# Designing a Minibinder for Caudoviricetes Thymidylate Kinase

The target is thymidylate kinase from an unclassified member of the Caudoviricetes; the sequence shown may be one domain of it.

Target sequence: MIILEGPDNSGKSTLGHLLSASLEVPLIHSQRCDTSMAESLGMTSEEMCYTHALNQLNPEMIIRDRTYTISEWVYGNVVRNKSDMGQKLHQQAILNLYYRRYPIIYCRPNNATILRNNGREQMPGVLERHNDIIKAYDQLMEEFRIMGLPVIYYDWQNPGATESILLKVKKHFDEYRRKKVSSMYITGVRE

Starting binder sequence: KPKRFKILEQMAEVALDNEELAEAFVQLIKNLLKTAYKEEIKKILEELAKTNPEAAKIYEEVQ

In silico complex, binder last:
């Protein structure tokens, strides 16, 4: 799996479509947790959101547009001052993400590009919220990179940046396919 | 100076309540002790060592 993360207006959607088409790998858009079934499943809303986050971390040959683990940490804290998973379970989700070692492409052009297209007219504090989201992403991605997660900064305005990302993602999926084929031979799985 | 390990510091408190997370967190700390951030990590490890025996052993070894 390859993860795409970044604020709105970061070129993330364009990159996702390009990678999916070029490498013939599904592009999956992550959704927020729907907790409507939590009570019937004997779960708290926080536990259901944690399970939802972990289900998105299953090893698959896909390009995932945002993860609930990363995006809820940023948007939940900035917009709502809390995570839908609660702090404890969300930190557990981050540890699970850490051990997966999925490449994370952080779509991060300069601030002027991100802030240029607000899309939200007349909304009080829209630009301030956008700035806070950028700061939260920058802090989280830098901390992840230092922790040893494979965070790859992508600025679509840089010459050769898209070609460099395509090469890295192709290499990742080629290695993933090779491991899957070896596992099939070991287990005797056919077809 | 901006906090470099905001998430990691918050995780230390949670890792104390869960044995599986404590093991995972200790391994992450061991990896970070091999980096230029060693002194910042020793502070986090010291806090974890108060309640985690494996972290306490690691803390003593790196003092």
């Amino acid at each position: 799996m390859i993860i795409l993360e970044g604020p709105d207006n970061s070129g993330k959607s364009t990159l996702g479509h390009l990678l999916s088409a070029s490498l013939e790998v599904p592009l999956i858009h992550s959704q927020r947790c729907d907790t409507s079934m939590a009570e019937s499943l004997g779960m708290t809303s926080e536990e259901m959101c944690y399970t939802h986050a972990l289900n998105q971390l299953n090893p698959e040959m896909i390009i995932r547009d945002r993860t609930y683990t990363i995006s809820e940490w940023v948007y939940g804290n900035v917009v709502r001052n809390k995570s839908d998973m609660g702090q404890k379970l969300h930190q557990q989700a981050i540890l699970n993400l850490y051990y997966r070692r999925y490449p994370i492409i952080y779509c991060r052009p300069n601030n002027a590009t991100i802030l240029r297209n607000n899309g939200r007219e007349q909304m009080p504090g829209v630009l301030e919220r956008h700035n806070d989201i950028i700061k939260a992403y920058d802090q989280l991605m830098e901390e992840f990179r230092i922790m040893g997660l494979p965070v790859i900064y992508y600025d679509w305005q840089n010459p050769g940046a898209t070609e460099s990302i395509l090469l890295k993602v192709k290499k990742h999926f080629d290695e993933y396919r090779r491991k899957k084929v070896s596992s099939m031979y070991i287990t005797g799985v056919r077809e | 100076k901006p906090k470099r390990f905001k998430i990691l510091e918050q995780m230390a408190e949670v890792a104390l309540d869960n044995e599986e997370l404590a093991e995972a967190f200790v391994q992450l700390i061991k990896n970070l002790l091999k980096t230029a951030y060693k002194e910042e990590i020793k502070k986090i490890l010291e806090e974890l060592a108060k309640t985690n025996p494996e972290a306490a052993k690691i803390y003593e070894e790196v003092q």

Every structure and every binding effect described here comes from computer prediction; none has been measured in a laboratory.

## V26K

Position 26 lies in helix 2 of the binder, where this substitution trades a greasy valine for a charged lysine. Tell me plainly: does V26K help or harm the binder's binding?

Prediction: it helps, by a large margin. The starting sequence gives no trustworthy placement on the target, so there are no earlier contacts to compare. With Lys26 the binder docks confidently, yet Lys26 itself makes no lasting contact with the target. The contacts therefore don't explain the gain; one inference is that a charged side chain simply suits a position facing away from the target. V26K is carried forward into the parent sequence.

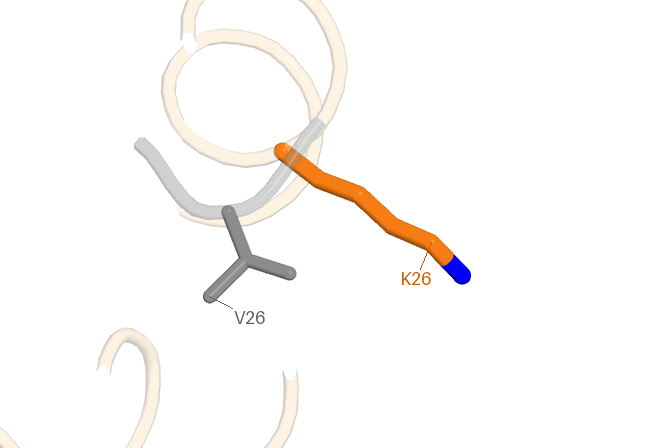
Close-up of V26K, with the old side chain in gray and the new one in orange; no target residue is close enough to be drawn. Dashes in these pictures mark polar contacts in a single prediction; the text follows the consensus of the predictions, so the two can differ.

## K3D + A24G + L32I

This mutant combines three substitutions: K3D in the loop at the start of the binder, and A24G and L32I in helix 2. Kindly say what you would expect the trio to do to the strength of binding, if anything.

Prediction: it probably weakens binding, and greatly. In the parent sequence, the backbone of Lys3 hydrogen-bonds to the target's Gln139, Ala24 lightly touches Leu95, Tyr98 and Tyr99, and Leu32 packs against Ile146 and Met147. The mutant has no reliable placement, so none of these contacts can be counted on. Glycine tends to loosen helices, which may contribute, but the three changes come together and the blame can't be divided. The parent sequence stays as it is.

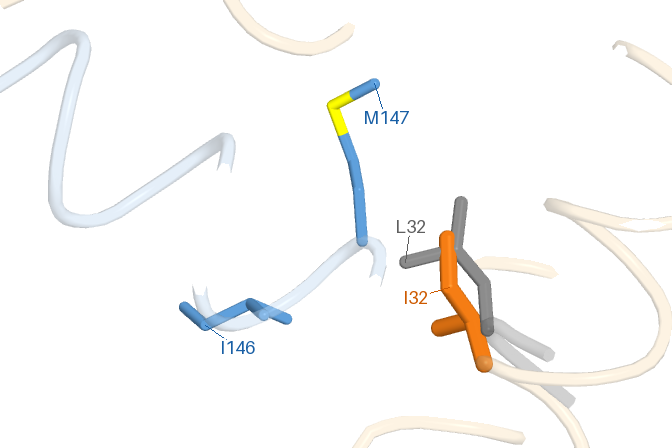
Close-up of L32I, with the mutant laid onto the parent's pose and the target's Ile146 and Met147 drawn.

## F5A + L28F + T35I

Three substitutions again: F5A in the first loop, L28F in helix 2, and T35I in the loop after that helix. Would this combination be a gain or a loss for binding to the target?

Prediction: a loss, and a large one. Before the change, Phe5 packs on the target's Ile146, Leu28 packs on Tyr98 and Met147, and Thr35 makes slight contact with Ile146. Afterwards the model can't settle on a binding pose. Alanine is much smaller than phenylalanine, so lost packing at position 5 is a plausible part of the story, though no single substitution can be singled out. The parent sequence is unchanged.

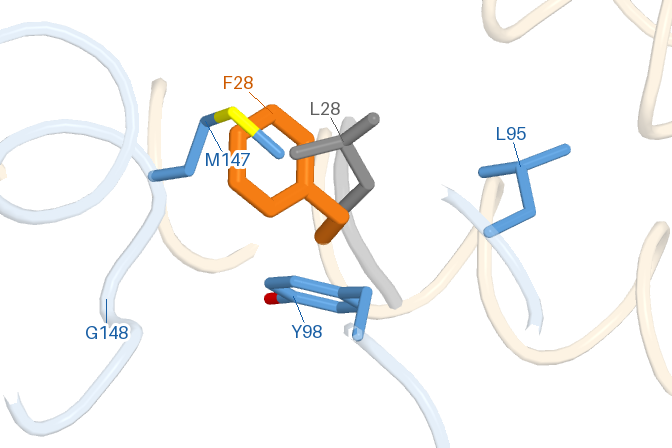
Close-up of L28F, with the mutant laid onto the parent's pose and the target's Leu95, Tyr98, Met147 and Gly148 drawn.

## N31Y

Asn31 sits in helix 2 of the binder, and here it becomes tyrosine. Tell me plainly whether N31Y helps or harms binding.

Prediction: it harms binding badly. Asn31 hydrogen-bonds to the target's Tyr98 in the parent sequence. With Tyr31, no dependable pose remains. Tyrosine is far bulkier than asparagine, and a likely reason is that this spot lacks room for it. The parent sequence keeps Asn31.

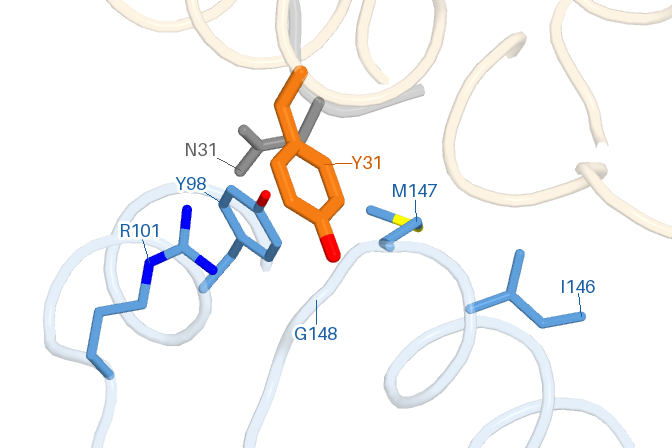
Close-up of N31Y, with the target's Tyr98, Arg101, Ile146, Met147 and Gly148 drawn.

## I7T + Q10E + L28F

I7T and Q10E both fall in helix 1 of the binder, and L28F falls in helix 2. What would you expect the three together to do to the strength of binding, if anything?

Prediction: they probably weaken it, by a wide margin. In the parent sequence, Ile7 packs among the target's Trp73, Ile94, Leu140, Glu143 and Phe144, and its backbone hydrogen-bonds to Glu143. Gln10 hydrogen-bonds to Gln87 and Gln91, while Leu28 packs on Tyr98 and Met147. The mutant yields no pose to rely on. Threonine is more polar than isoleucine and may suit this largely greasy pocket less well, but the substitutions can't be judged separately. None is kept.

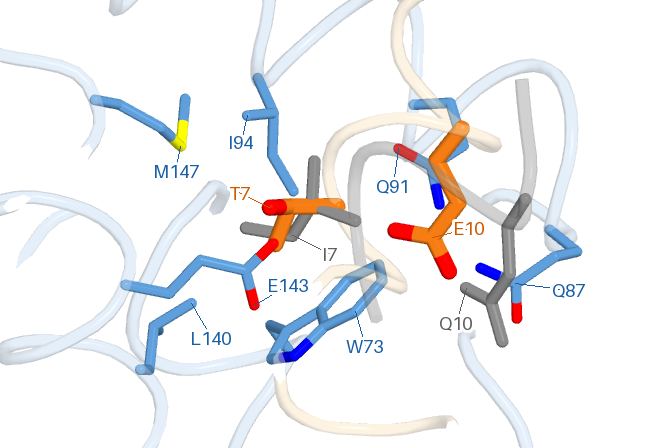
Close-up of I7T and Q10E, with the mutant laid onto the parent's pose and the target's Trp73, Gln87, Gln91, Ile94, Leu140, Glu143 and Met147 drawn.

## I7F

Now position 7 in helix 1 changes alone, from isoleucine to the larger, aromatic phenylalanine. Would I7F be a gain or a loss for binding to the target?

Prediction: a loss, again a large one. Ile7 packs on the target's Trp73, Ile94, Leu140, Glu143 and Phe144 and makes a backbone hydrogen bond to Glu143. Phe7 packs only on Met147. Around it, the backbone hydrogen bonds from Lys3 to Gln139 and from Lys6 to Glu143 disappear, as does Phe25's packing on Leu95; Met11 picks up Ile94 in exchange. The inference is that phenylalanine is too big for the space isoleucine fills. The parent sequence keeps Ile7.

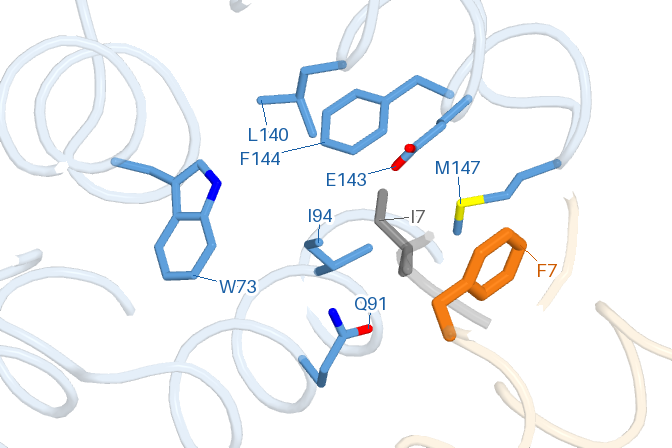
Close-up of I7F, with the target's Trp73, Gln91, Ile94, Leu140, Glu143, Phe144 and Met147 drawn.

## A15Y

Ala15 is in the loop between helices 1 and 2 of the binder. Does replacing it with tyrosine help or harm binding?

Prediction: it harms binding severely. Ala15 makes only light contact with the target's Gln92, so little direct contact is at stake. Even so, the mutant has no convincing pose. Tyrosine's bulk, in a place where the small alanine already sits close to the target, is the likely problem. The parent sequence is retained.

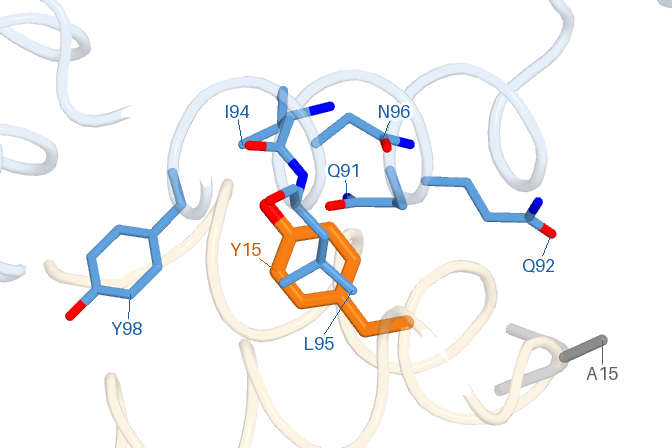
Close-up of A15Y, with the mutant laid onto the parent's pose and the target's Gln91, Gln92, Ile94, Leu95, Asn96 and Tyr98 drawn.

## P2E

Pro2 is near the very start of the binder, in a loop. What, if anything, would you expect P2E to do to the strength of binding?

Prediction: it probably weakens it, and strongly. Pro2 has no lasting contact with the target, yet with Glu2 the predicted pose is no longer trustworthy. The contacts don't explain this result. The substitution adds a negative charge and removes a rigid residue, but which of these matters, if either, is unclear. Pro2 stays.

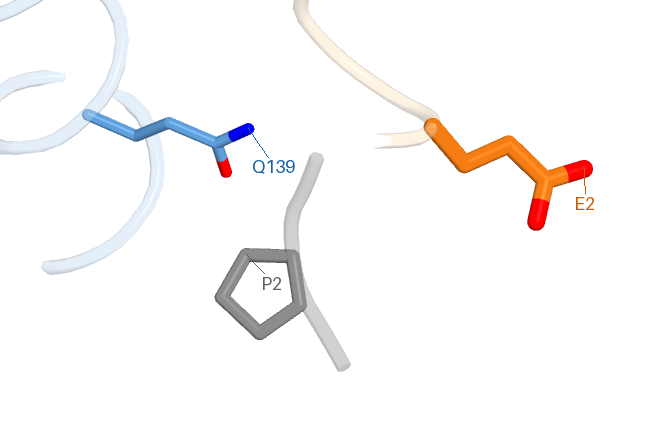
Close-up of P2E, with the mutant laid onto the parent's pose and the target's Gln139 drawn.

## I7V

Position 7 in helix 1 returns, this time with valine, which is slightly smaller than isoleucine and just as greasy. Would I7V be a gain or a loss?

Prediction: a gain, and a clear one. Val7 still packs on the target's Trp73, Ile94 and Glu143, though it gives up Leu140 and Phe144. Its backbone hydrogen-bonds to Gln91 as well as Glu143. Nearby, Phe5 now packs on Glu143 and Lys6 on Gln139, while the backbone hydrogen bond to Gln139 passes from Lys3 to Arg4. A reasonable inference is that the smaller side chain lets this stretch of the binder settle better. I7V joins V26K in the parent sequence.

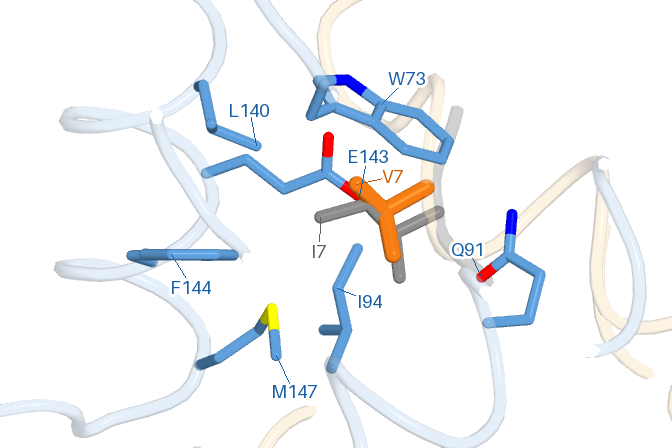
Close-up of I7V, with the target's Trp73, Gln91, Ile94, Leu140, Glu143, Phe144 and Met147 drawn.

## R4I

Arg4, in the first loop of the binder, becomes isoleucine, losing its positive charge. Tell me plainly: help or harm?

Prediction: harm, and a great deal of it. Arg4 packs on the target's Ile146, and its backbone hydrogen-bonds to Gln139. In the mutant the whole pose shifts: Ile4 packs on Met147 instead, Phe5 lets go of Glu143 and Ile146, and Lys6 leaves Gln139. New contacts, from Lys3's backbone to Glu143, Val7 to Gln91 and Leu21 to Asn96, don't make up for this. Arginine's long, charged side chain seems to matter here for more than greasy contact. Arg4 is kept.

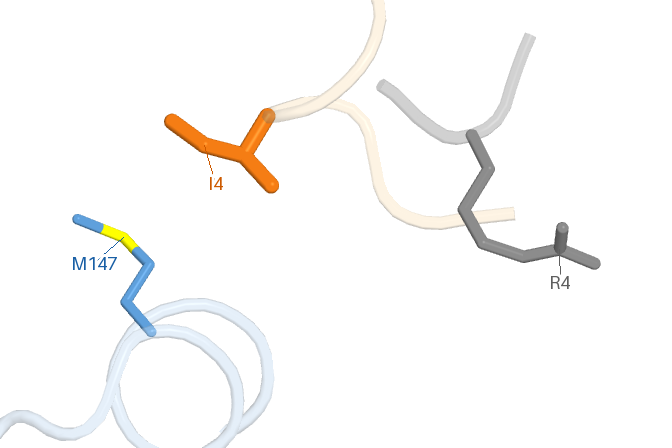
Close-up of R4I, with the old binder laid onto the new pose and the target's Met147 drawn.

## V14A

Val14 sits in the loop after helix 1, and V14A trims it to a smaller side chain. What would you expect this to do to the strength of binding, if anything?

Prediction: it probably weakens it, by a large amount. Val14 packs on the target's Gln91; Ala14 packs on both Gln91 and Gln92, so the local contact isn't lost. The losses are elsewhere: Arg4's backbone hydrogen bond to Gln139, Phe5's packing on Glu143 and Met11's on Gln91. Gln10 gains Gln91, Met11 gains Met147 and Asp17 gains Gln92. Perhaps the smaller side chain lets the binder settle less favorably. The parent sequence keeps Val14.

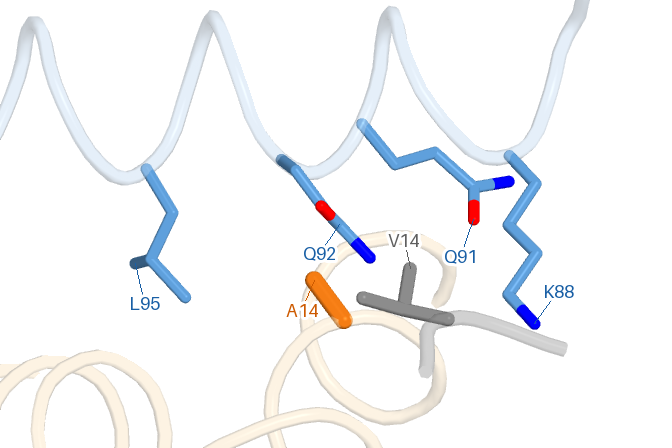
Close-up of V14A, with the target's Lys88, Gln91, Gln92 and Leu95 drawn.

## E54K

Glu54 is in helix 4 of the binder, and E54K reverses its charge. Would this be a gain or a loss for binding to the target?

Prediction: a loss, and a large one. Neither Glu54 nor Lys54 has a steady contact with the target, yet the pose shifts. Arg4's backbone hydrogen bond to Gln139 goes, along with the packing of Phe5 on Glu143 and Lys6 on Gln139; Gln10 gains Gln91 and Ala24 gains Tyr99. These changes accompany the loss, but nothing in the contacts shows how position 54 causes them. Glu54 remains.

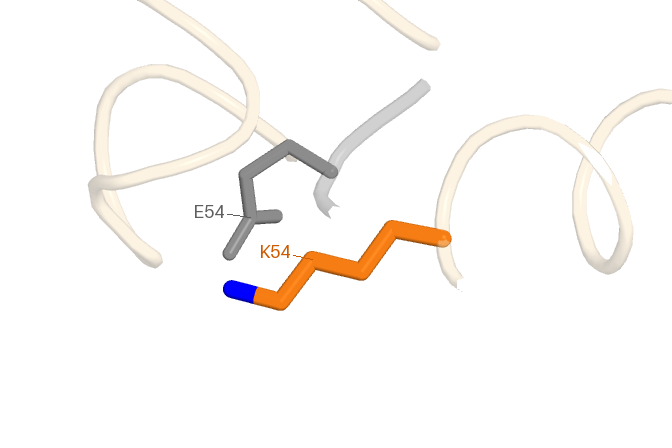
Close-up of E54K; no target residue is close enough to be drawn.

## F5E

Phe5, in the first loop, becomes glutamate: a large aromatic side chain gives way to a negatively charged one. Does F5E help or harm binding?

Prediction: it harms binding heavily. Phe5 packs on the target's Glu143 and Ile146, and with Glu5 no credible pose survives. Putting an acid beside the target's own acidic Glu143 probably brings repulsion where there was packing. The parent sequence keeps Phe5.

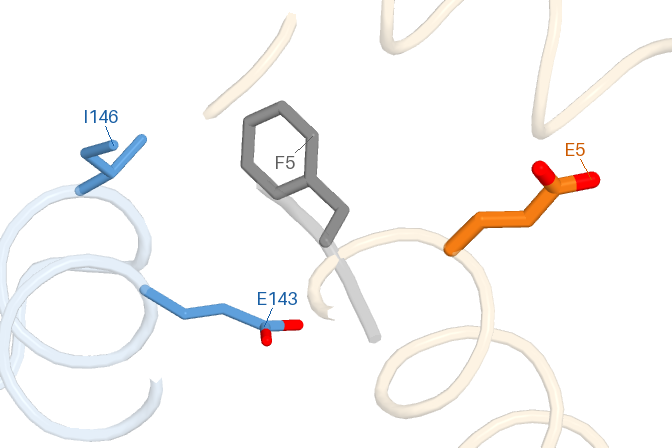
Close-up of F5E, with the mutant laid onto the parent's pose and the target's Glu143 and Ile146 drawn.

## T35F

Thr35, in the loop after helix 2, becomes phenylalanine. What would you expect T35F to do to the strength of binding, if anything?

Prediction: it probably weakens it, and severely. Thr35 only grazes the target's Ile146. A greasy partner for Ile146 might look attractive on paper, but the mutant loses its reliable pose. The likeliest inference is that phenylalanine is too large for this close spot. Thr35 stays.

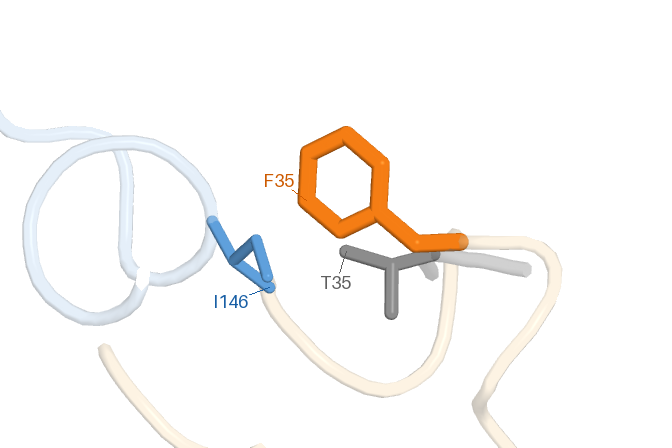
Close-up of T35F, with the mutant laid onto the parent's pose and the target's Ile146 drawn.

## L28M + A36P + L48A

Three substitutions arrive together: L28M in helix 2, A36P in the loop that follows, and L48A in helix 3. Would they be a gain or a loss for binding?

Prediction: a gain, and a clear one. Met28 packs on the target's Tyr98 and Met147 just as Leu28 does, and positions 36 and 48 have no steady target contact before or after. The new contacts appear in helix 1: Val7 reaches Met147, Gln10 packs on Gln91, and Met11 packs on Ile94. Proline may stiffen the loop, but the credit can't be assigned to any one substitution. All three join V26K and I7V in the parent sequence.

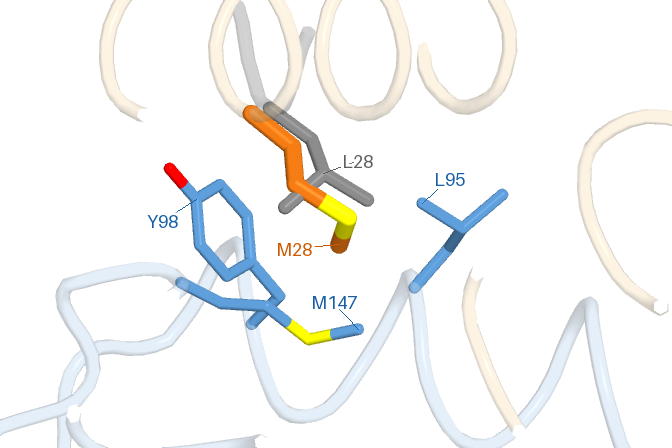
Close-up of L28M, with the target's Leu95, Tyr98 and Met147 drawn.

## I29V + N31E + Y59K

I29V and N31E are in helix 2 of the binder, and Y59K is in helix 4. Tell me plainly whether this mutant helps or harms binding.

Prediction: neither, really. Positions 29 and 59 have no steady contact with the target in either version. Asn31 gives up its hydrogen bond to Tyr98, and Glu31 makes only faint contact with Tyr98 and Met147. That bond may therefore be worth little, or another change may offset its loss; the combination can't say which. With no improvement, the parent sequence stays as it is.

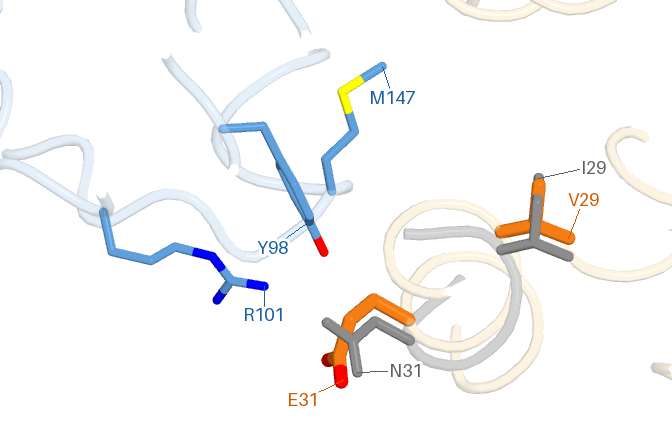
Close-up of N31E and I29V, with the target's Tyr98, Arg101 and Met147 drawn.

## V14A, in the newer parent sequence

The same loop substitution is tried again, now alongside Met28, Pro36 and Ala48. What would you expect V14A to do to the strength of binding here, if anything?

Prediction: it probably weakens it, plainly, though less drastically than before. Val14 now packs on the target's Gln87, Lys88 and Gln91, while Ala14 keeps only Gln91. Ala15's backbone hydrogen bond to Lys88 is lost as well. The smaller side chain probably covers too little of the target. Val14 is kept.

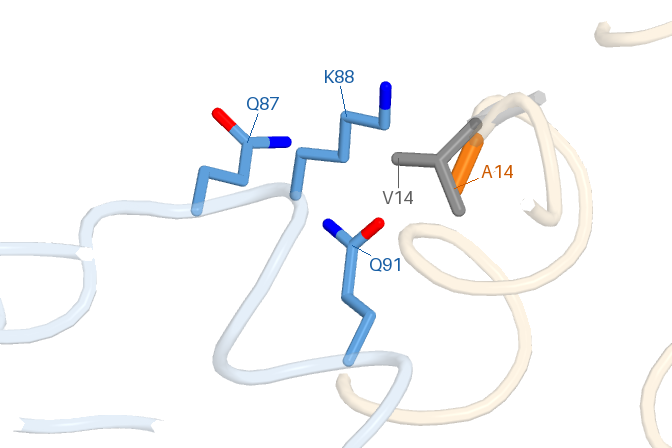
Close-up of V14A, with the target's Gln87, Lys88 and Gln91 drawn.

## The final design

The best design overall is the parent sequence carrying V26K, I7V, L28M, A36P and L48A. It is predicted to bind far better than the starting sequence, with a confident pose.

Final binder sequence: KPKRFKVLEQMAEVALDNEELAEAFKQMIKNLLKTPYKEEIKKILEEAAKTNPEAAKIYEEVQ

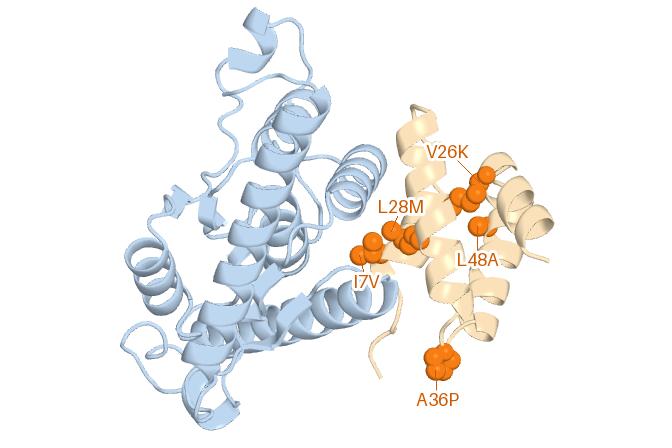
The whole final complex, with the target in pale blue, the binder in pale orange, and the side chains that differ from the start shown as orange spheres.

## What this target wants from a binder

The predictions favor a binder whose first loop and first two helices carry the interface. At position 7, they favor a compact, greasy side chain beside the target's Trp73, Ile94, Glu143 and Met147: valine does better than isoleucine, phenylalanine does much worse, and threonine fails in a combination. Position 5 appears to need a large aromatic against Glu143 and Ile146; glutamate fails alone, and alanine fails in company. Arginine is favored over isoleucine at position 4.

Val14 is favored over alanine in both settings tried, and next to it Ala15 should stay small. In helix 2, position 28 accepts leucine or methionine against Tyr98 and Met147, while both mutants with phenylalanine there do badly, always with other changes present. Position 31 tolerates asparagine, and perhaps glutamate, but not tyrosine. Leu32 packs on Ile146 and Met147, though its replacement is tested only in a group. Asp17 forms a predicted salt bridge with the target's Lys88, a sensible match of charges that no substitution here tests.

The predictions advise against adding bulk where the binder already sits close, as at positions 15 and 35, and against placing an acid near Glu143. They also warn that residues without target contact aren't free to change: V26K brings a large gain, while P2E and E54K bring large losses that the contacts don't explain.